# Fitting a three-helix minibinder to a Strongyloidea cystatin domain protein

How does a small protein hold a surface that is partly oily and partly polar? On this target, a cystatin domain-containing protein from Strongyloidea, the site combines a helix rich in aliphatic side chains, loops with exposed backbone, and a patch where tryptophan lies among charged groups. A binder has to cover the hydrocarbon without leaving polar atoms buried and unpaired. Every structure and outcome here is computed, and none rests on a binding measurement.

The target sequence: MALKTTFLVPLLAFTIQNVISQGMPGGLTPQNPSDPSYMESAWKAAKDVNERASNSMYMMVPIKVVQVQTQVVAGINQNMEILYGDSTCRRGAIATSAVSAANCQLMPNGNRALYNVQLYARPWENYEQFTVTKIRDVAPGEQI

The starting binder, 79 residues long: SEKELEVIILIIQQMVPIYQEYKKKGKSDETFEKDMVKFFKVMYKMHGLYDPDKEKEQIEMFKEIIKEFIKVYYEIMNQ

Predicted complex (target, then binder):
């Protein structure tokens, strides 16, 4: 057993008492953006990103999760900076909800843009809420 | 391990406001336990702690922690 029962009760009592009396720890915690779960979230967010990029000729796909910060607030709040780029999927040829790694391949010389993607998740309720905001266009050859 | 303990503490901290929400909404302790097992699984996966080969053992540990949480919470509130 990874945690002995003789330590569990004191740990629980201390932790519960602390939260009740002092409130939750605040702030955003940096996370490793290379964890595959963040790229999975980036693909889920592609629908909302492409709805915001409605003046683009091509559907955008995630290239790289550049930065991640998380906060635990009666759920999991993930604040991500994600680089997106034009794909082989033309806007109007498929729905934004159909953008996927299987359907849309990154164009090596297409336009790129950096997006802020916020995901609030309550997994026990199967709840996910994405909020996306374009940060800026990214120049060809710019390293991020 | 130290990483596992840190993750467990994070989950316990979150279970306080979630349990208060459940009590306010009239949700049962059984529903809370079921939902928090899912929360434990997600948190363990996010932090690289989830082991498919030990799934039954990990799930039983999560249930034990949640059941003791409910008990200790009730004892604190009835002081």
């Amino acid at each position: 057993m990874a945690l002995k029962t003789t330590f569990l009760v004191p740990l629980l009592a201390f932790t519960i008492q602390n939260v009740i009396s002092q409130g939750m720890p605040g702030g955003l915690t940096p996370q490793n953006p290379s964890d595959p779960s963040y790229m999975e979230s980036a693909w889920k967010a592609a629908k909302d990103v492409n709805e915001r990029a409605s003046n683009s000729m091509y559907m955008m796909v995630p290239i790289k999760v550049v930065q991640v910060q998380t906060q635990v607030v009666a759920g999991i709040n993930q604040n991500m900076e994600i680089l997106y780029g034009d794909s082989t999927c033309r806007r109007g040829a498929i729905a934004t909800s159909a953008v996927s790694a299987a359907n849309c391949q990154l164009m090596p010389n297409g336009n790129r843009a950096l997006y802020n993607v916020q995901l609030y998740a309550r997994p026990w309720e199967n709840y996910e809420q994405f909020t996306v905001t374009k940060i800026r266009d990214v120049a060809p050859g710019e390293q991020i | 391990s130290e990483k596992e303990l840190e993750v467990i503490i994070l989950i316990i901290q979150q279970m306080v406001p979630i349990y208060q929400e459940y009590k306010k909404k009239g949700k049962s302790d059984e529903t809370f336990e079921k939902d928090m097992v899912k929360f434990f699984k997600v948190m363990y996966k996010m932090h690289g702690l989830y082991d498919p080969d030990k799934e039954k053992e990990q799930i039983e540990m999560f249930k034990e922690i949640i059941k003791e949480f409910i008990k200790v919470y009730y004892e604190i509130m009835n002081q």

Each variant is built on the best design so far and compared with it. All changes are in the binder.

## The target's first helix and neighbouring surfaces

Q: What does Phe69Ile + Tyr73Ile do in helix 3?

A: The variant ranks worse, and no reliable complex is predicted. Phe69 originally covers the target's Leu12 and Ile16, and Tyr73 also meets Ile16. Isoleucine is hydrophobic too, but may lack the reach and breadth of these rings.

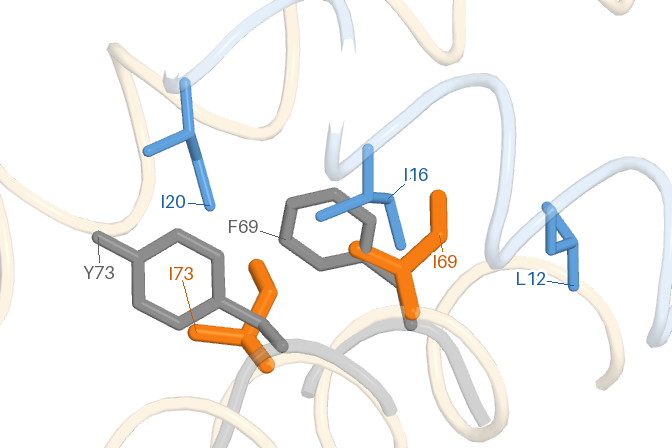
Phe69Ile + Tyr73Ile by target Leu12, Ile16 and Ile20, with old side chains gray, new ones orange and target residues blue. In every panel, a dashed line is a polar contact in that particular model; a bond that most other predictions lack is treated as absent in the text.

Q: How does Ile8Tyr + Ile18Lys fare in helix 1?

A: It ranks worse, with an uncertain placement. Ile8 only grazes the target's Leu3, whereas Ile18 rests against target Ala74 and Trp124. A charge in that nonpolar spot is a plausible cost, though the tyrosine could contribute.

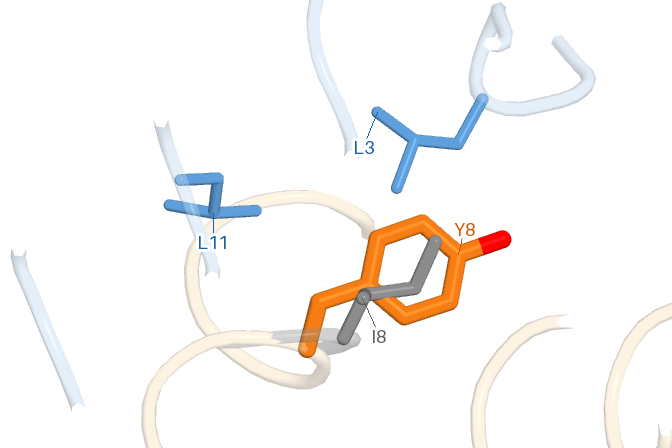
Ile8Tyr near target Leu3 and Leu11.

Q: What about Ile8Leu + Gln13Tyr + Glu64Asp?

A: The ranking is worse, and the model cannot settle on a complex. Positions 8 and 64 are peripheral, while Gln13 lies against the target's Val19, Met24 and Pro25. A ring might crowd that space, but the changes cannot be separated.

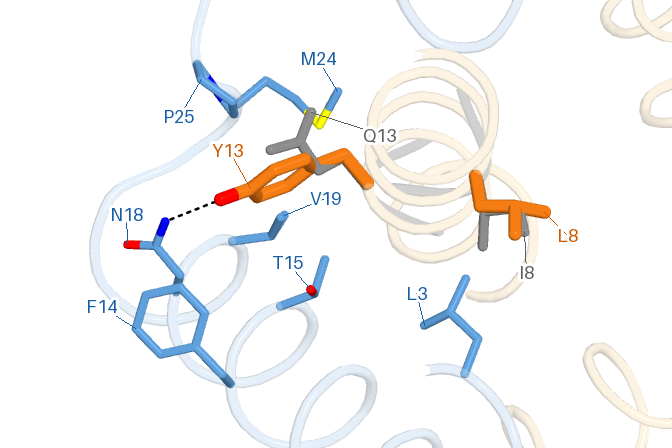
Gln13Tyr and Ile8Leu with target Leu3, Val19, Met24 and Pro25.

Q: How does helix 3 take Glu64Lys + Phe69Gln?

A: This pair ranks worse and yields no trustworthy arrangement. Glu64 merely brushes the target's Thr5 and Leu8. Replacing the ring over target Leu12 and Ile16 with a polar amide seems the likelier problem.

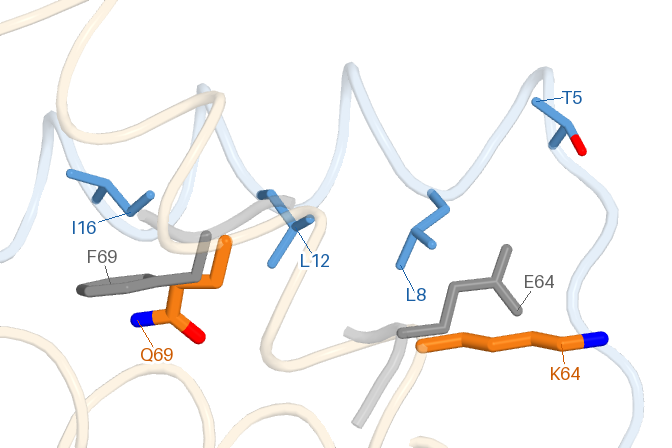
Phe69Gln and Glu64Lys beside target Thr5, Leu8, Leu12 and Ile16.

Q: What follows from Val42Glu + Glu68Gln, in helices 2 and 3?

A: The ranking is about the same, so the starting design stays. Glu42 touches the target's Pro123 as valine does, and Gln68 keeps target Leu8 while letting go of Leu12. Both positions appear to allow some variety.

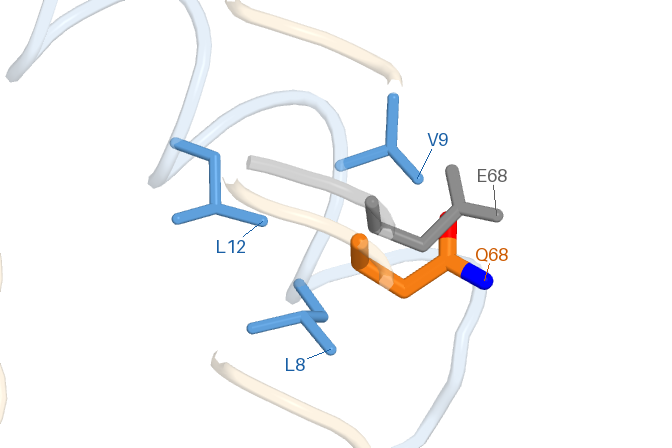
Glu68Gln alongside target Leu8, Val9 and Leu12.

## The target's loops and the surfaces flanking them

Q: Where does Tyr22Ser + Phe39Gly + Met77Gln lead?

A: To a worse ranking, without a dependable docking. In the starting design, Phe39 bridges the target's Ile76 and Trp124, Tyr22 skims that tryptophan, and Met77 meets target Ile20. Glycine probably leaves a hollow and may loosen helix 2.

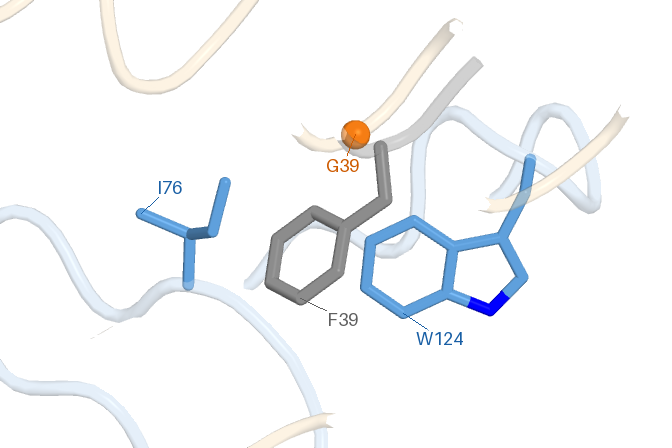
Phe39Gly next to target Ile76 and Trp124.

Q: What happens with Pro17Leu + Met46Gln, in helices 1 and 2?

A: The variant ranks better and becomes the best design so far. Pro17 touches the target's Met24, but Leu17 reaches target Val19, Val72, Val73 and Ala74. Leucine suits that greasy cluster and restores a backbone NH to the helix. Gln46 trades methionine's contact with target Ile76 for light touches around Ser37 and Gln78.

Elsewhere, binder Tyr22 gains a hydrogen bond to target Trp124. Binder Gln14 loses its bond to the backbone of target Val72 and gains one to Gly75. Neither change can claim the improvement alone.

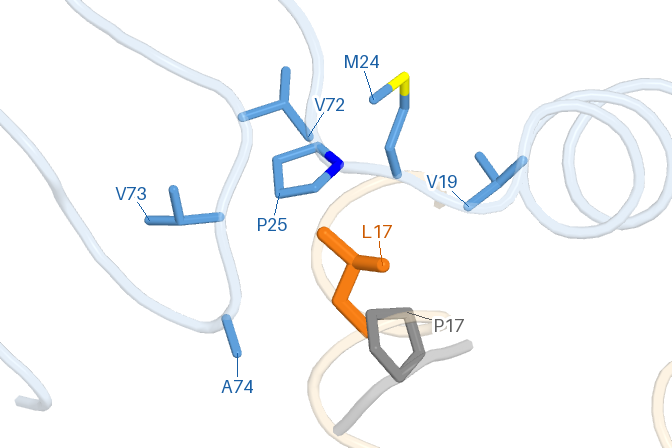
Pro17Leu among target Val19, Met24, Val72, Val73 and Ala74.

Q: What is the effect of Val16Ala + Val72Lys?

A: It ranks worse. Ala16 still touches the target's Val19 but no longer reaches Ile16. Lys72 keeps valine's contacts with target Leu12, Ala13 and Ile16, though bringing a charge to this oily face may carry a penalty.

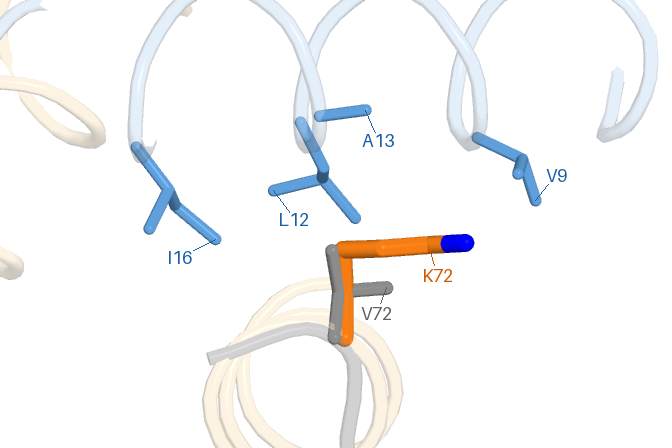
Val72Lys against target Leu12, Ala13 and Ile16.

Q: And Leu17Ala + Met43Phe + Val72Leu, spread over all three helices?

A: This variant ranks far worse, and its position on the target is unresolved. Alanine is presumably too short for the cluster that Leu17 fills. The larger residues might also fit poorly, at position 43 against target Ile76 and at position 72 against the target's first helix.

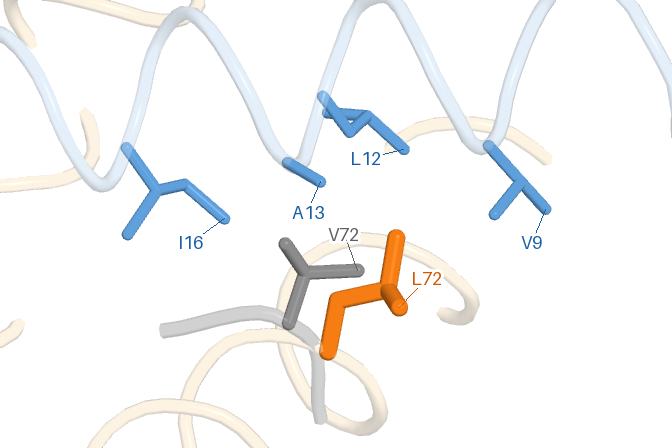
Val72Leu facing target Leu12, Ala13 and Ile16.

Q: What comes of Ile18Val + Phe39Leu + Val42Ala?

A: The trio ranks better and is carried forward. Each smaller residue keeps its partners on the target: Ala74 and Trp124 for Val18, Ile76 and Trp124 for Leu39, and Pro123 for Ala42. These contacts do not explain the gain, although less bulk might let the helices settle more comfortably.

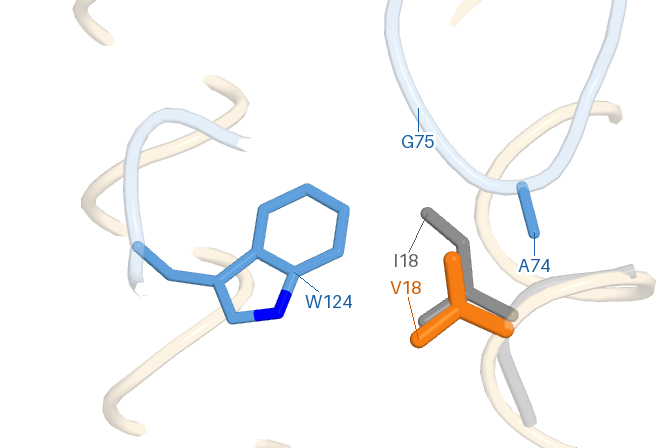
Ile18Val near target Ala74, Gly75 and Trp124.

Q: How does His47Phe + Phe69Tyr compare?

A: It ranks far worse, with no credible complex. His47 has only a glancing contact with the target's Gln31. Tyr69 keeps the ring that covers target Leu12 and Ile16 but adds a hydroxyl, which may find no partner there. Phe47 could also be responsible.

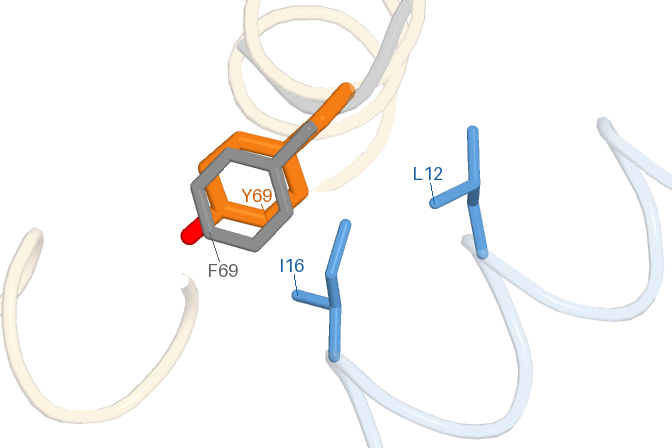
Phe69Tyr by target Leu12 and Ile16.

## The target's strands, Trp124 patch and adjoining contacts

Q: What does Leu39Phe + Tyr44Phe + Gln46Met do in helix 2?

A: The result ranks far worse. In the best design so far, Gln46 makes a backbone hydrogen bond with the target's Ser37 and also bonds to Gln78. Met46 loses both, instead making a backbone bond with target Tyr38 and lying against Tyr38, Thr70 and Ile76. Phe39 adds target Val72, and position 44 stays out of contact. Extra nonpolar contact does not seem to compensate for the polar pairing.

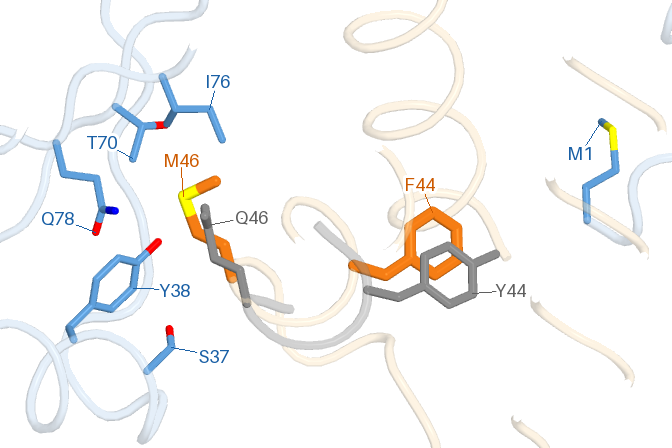
Gln46Met and Tyr44Phe with target Ser37, Tyr38, Thr70, Ile76 and Gln78.

Q: How does the design respond to Leu17Arg + Glu68Pro?

A: It ranks far worse. Arg17 hydrogen-bonds to the backbone of the target's Met24 but gives up target Val72 and Val73, and binder Tyr22 loses its bond to Trp124. Pro68 touches target Leu12 as well as Leu8, yet proline may distort helix 3.

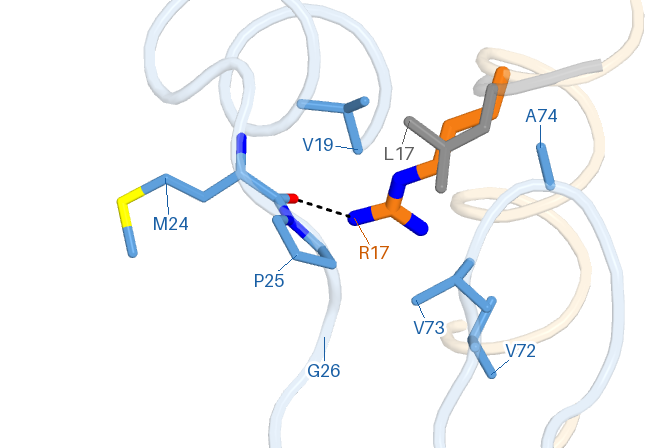
Leu17Arg amid target Val19, Met24, Val72, Val73 and Ala74.

Q: What about Glu21Asp + Phe69Val?

A: Far worse is where this pair ranks, and the prediction finds no firm placement. Glu21 forms a salt bridge with the target's Arg122, and Phe69 covers target Leu12 and Ile16. Both replacements are shorter and may fall short of those partners.

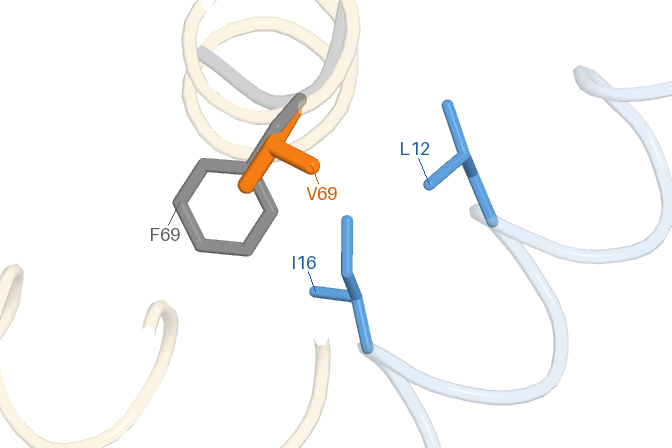
Phe69Val opposite target Leu12 and Ile16.

Q: What do the two alanines of Leu17Ala + Tyr73Ala bring?

A: A far worse ranking. Ala17 retains only the target's Ala74, while Ala73 loses target Ile20 and scarcely reaches Ile16. Binder Tyr22 also loses its bond to target Trp124. Methyl groups apparently leave too much of both hydrophobic patches uncovered.

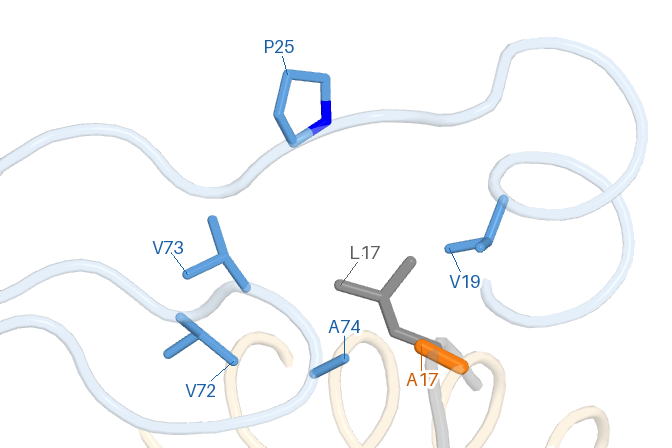
Leu17Ala with target Val19, Val72, Val73 and Ala74.

Q: How does Val37Pro + Gln46Glu play out in helix 2?

A: It ranks better and takes over as the best design so far. Glu46 keeps the bonds to the target's Ser37 and Gln78, and now both rests against and hydrogen-bonds to target Tyr38. A carboxylate is a good acceptor for such polar neighbours. Position 37 has no lasting target contact before or after, but proline could reshape the helix. Binder Lys38 gains target Pro123, while Leu17 loses target Val19.

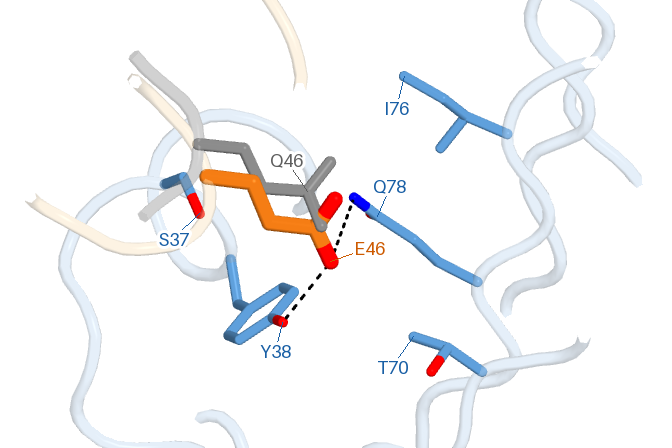
Gln46Glu among target Ser37, Tyr38 and Gln78.

Q: What happens with Glu21Asp + Ile65Leu?

A: The variant ranks far worse. Leu65 meets the target's Leu8 just as isoleucine does, but Asp21 loses the salt bridge to target Arg122, suggesting that side-chain length matters as well as charge. Binder Lys27 picks up a salt bridge with target Glu125, while Tyr22 loses its bond to Trp124.

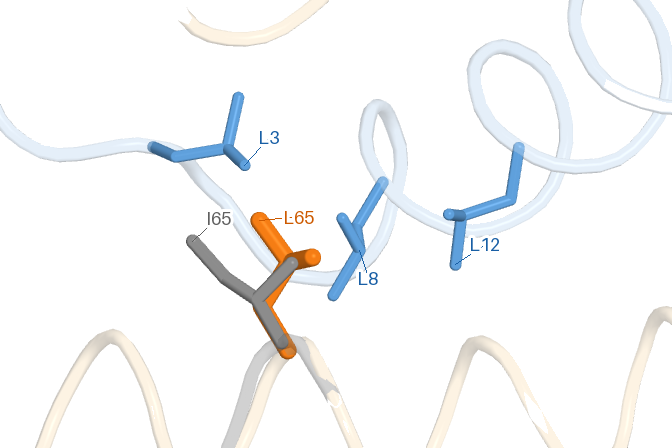
Ile65Leu near target Leu3, Leu8 and Leu12.

Q: Where does Val18His + Leu39Phe stand?

A: It ranks far worse. His18 keeps the target's Ala74 and Trp124, while Phe39 keeps the tryptophan but loses target Ile76. Binder Glu21 and Tyr22 lose their links to target Arg122 and Trp124. The two rings may crowd this patch and displace its polar pairs.

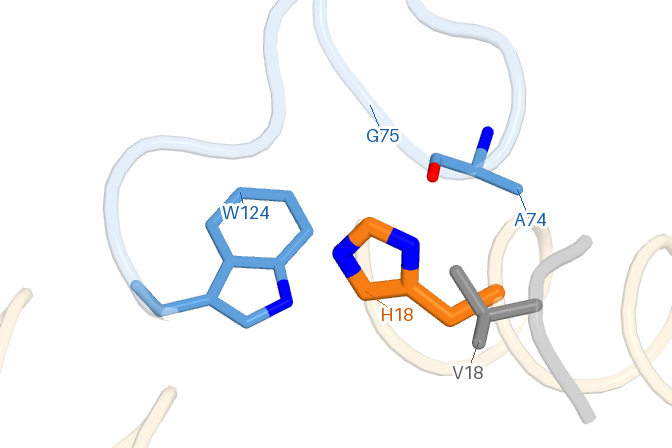
Val18His beside target Ala74, Gly75 and Trp124.

Q: What is the outcome of Glu2Asn + Thr31Glu + Glu46Gln?

A: It ranks about level, and the changes are not kept. Positions 2 and 31 stay clear of the target. Gln46 still touches target Tyr38 and bonds to Gln78, but loses the bonds to Ser37 and Tyr38. The charge at 46 therefore looks dispensable, and the earlier gain cannot be assigned to glutamate alone.

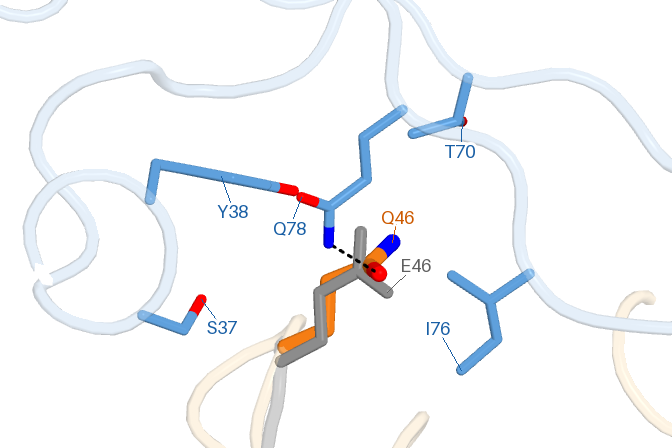
Glu46Gln with target Ser37, Tyr38 and Gln78.

## The whole interface

The best design overall carries Pro17Leu + Ile18Val + Val37Pro + Phe39Leu + Val42Ala + Met46Glu. It ranks far better than the start, and its interface is predicted with confidence.

Its sequence: SEKELEVIILIIQQMVLVYQEYKKKGKSDETFEKDMPKLFKAMYKEHGLYDPDKEKEQIEMFKEIIKEFIKVYYEIMNQ

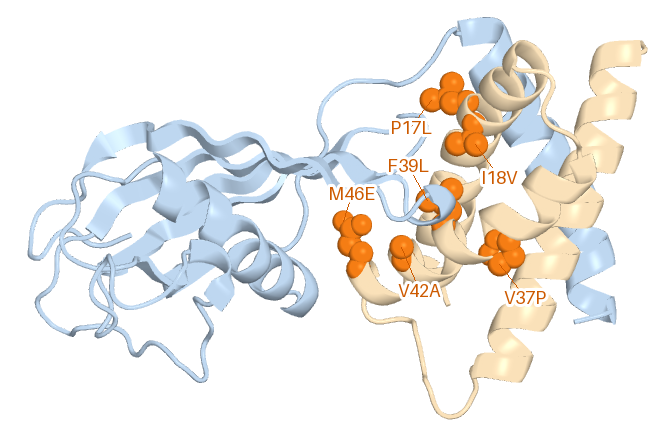
The final complex, with the target pale blue, the binder pale orange and side chains that differ from the start as orange spheres.

Because the changes come in groups, preferences at single positions remain inferences. Along the target's first helix, the predictions favor a hydrophobic face of binder Ile12, Val16, Phe69, Val72 and Tyr73. Every variant that replaces Phe69 loses ground. Against the target's Val72 to Ala74 loop, they favor leucine at binder position 17, with Gln14 bonding to the nearby backbone.

Around target Trp124 and Pro123, the predictions favor modest nonpolar side chains at binder positions 18, 39 and 42. These sit beside a hydrogen bond from Tyr22 and a glutamate at 21 long enough to reach target Arg122. At binder position 46, glutamate or glutamine suits target Tyr38 and Gln78.

The predictions argue against putting charges at binder positions 17, 18 and 72, trimming 17, 39 or 73 to alanine or glycine, shortening Glu21, and crowding the target's tryptophan with rings.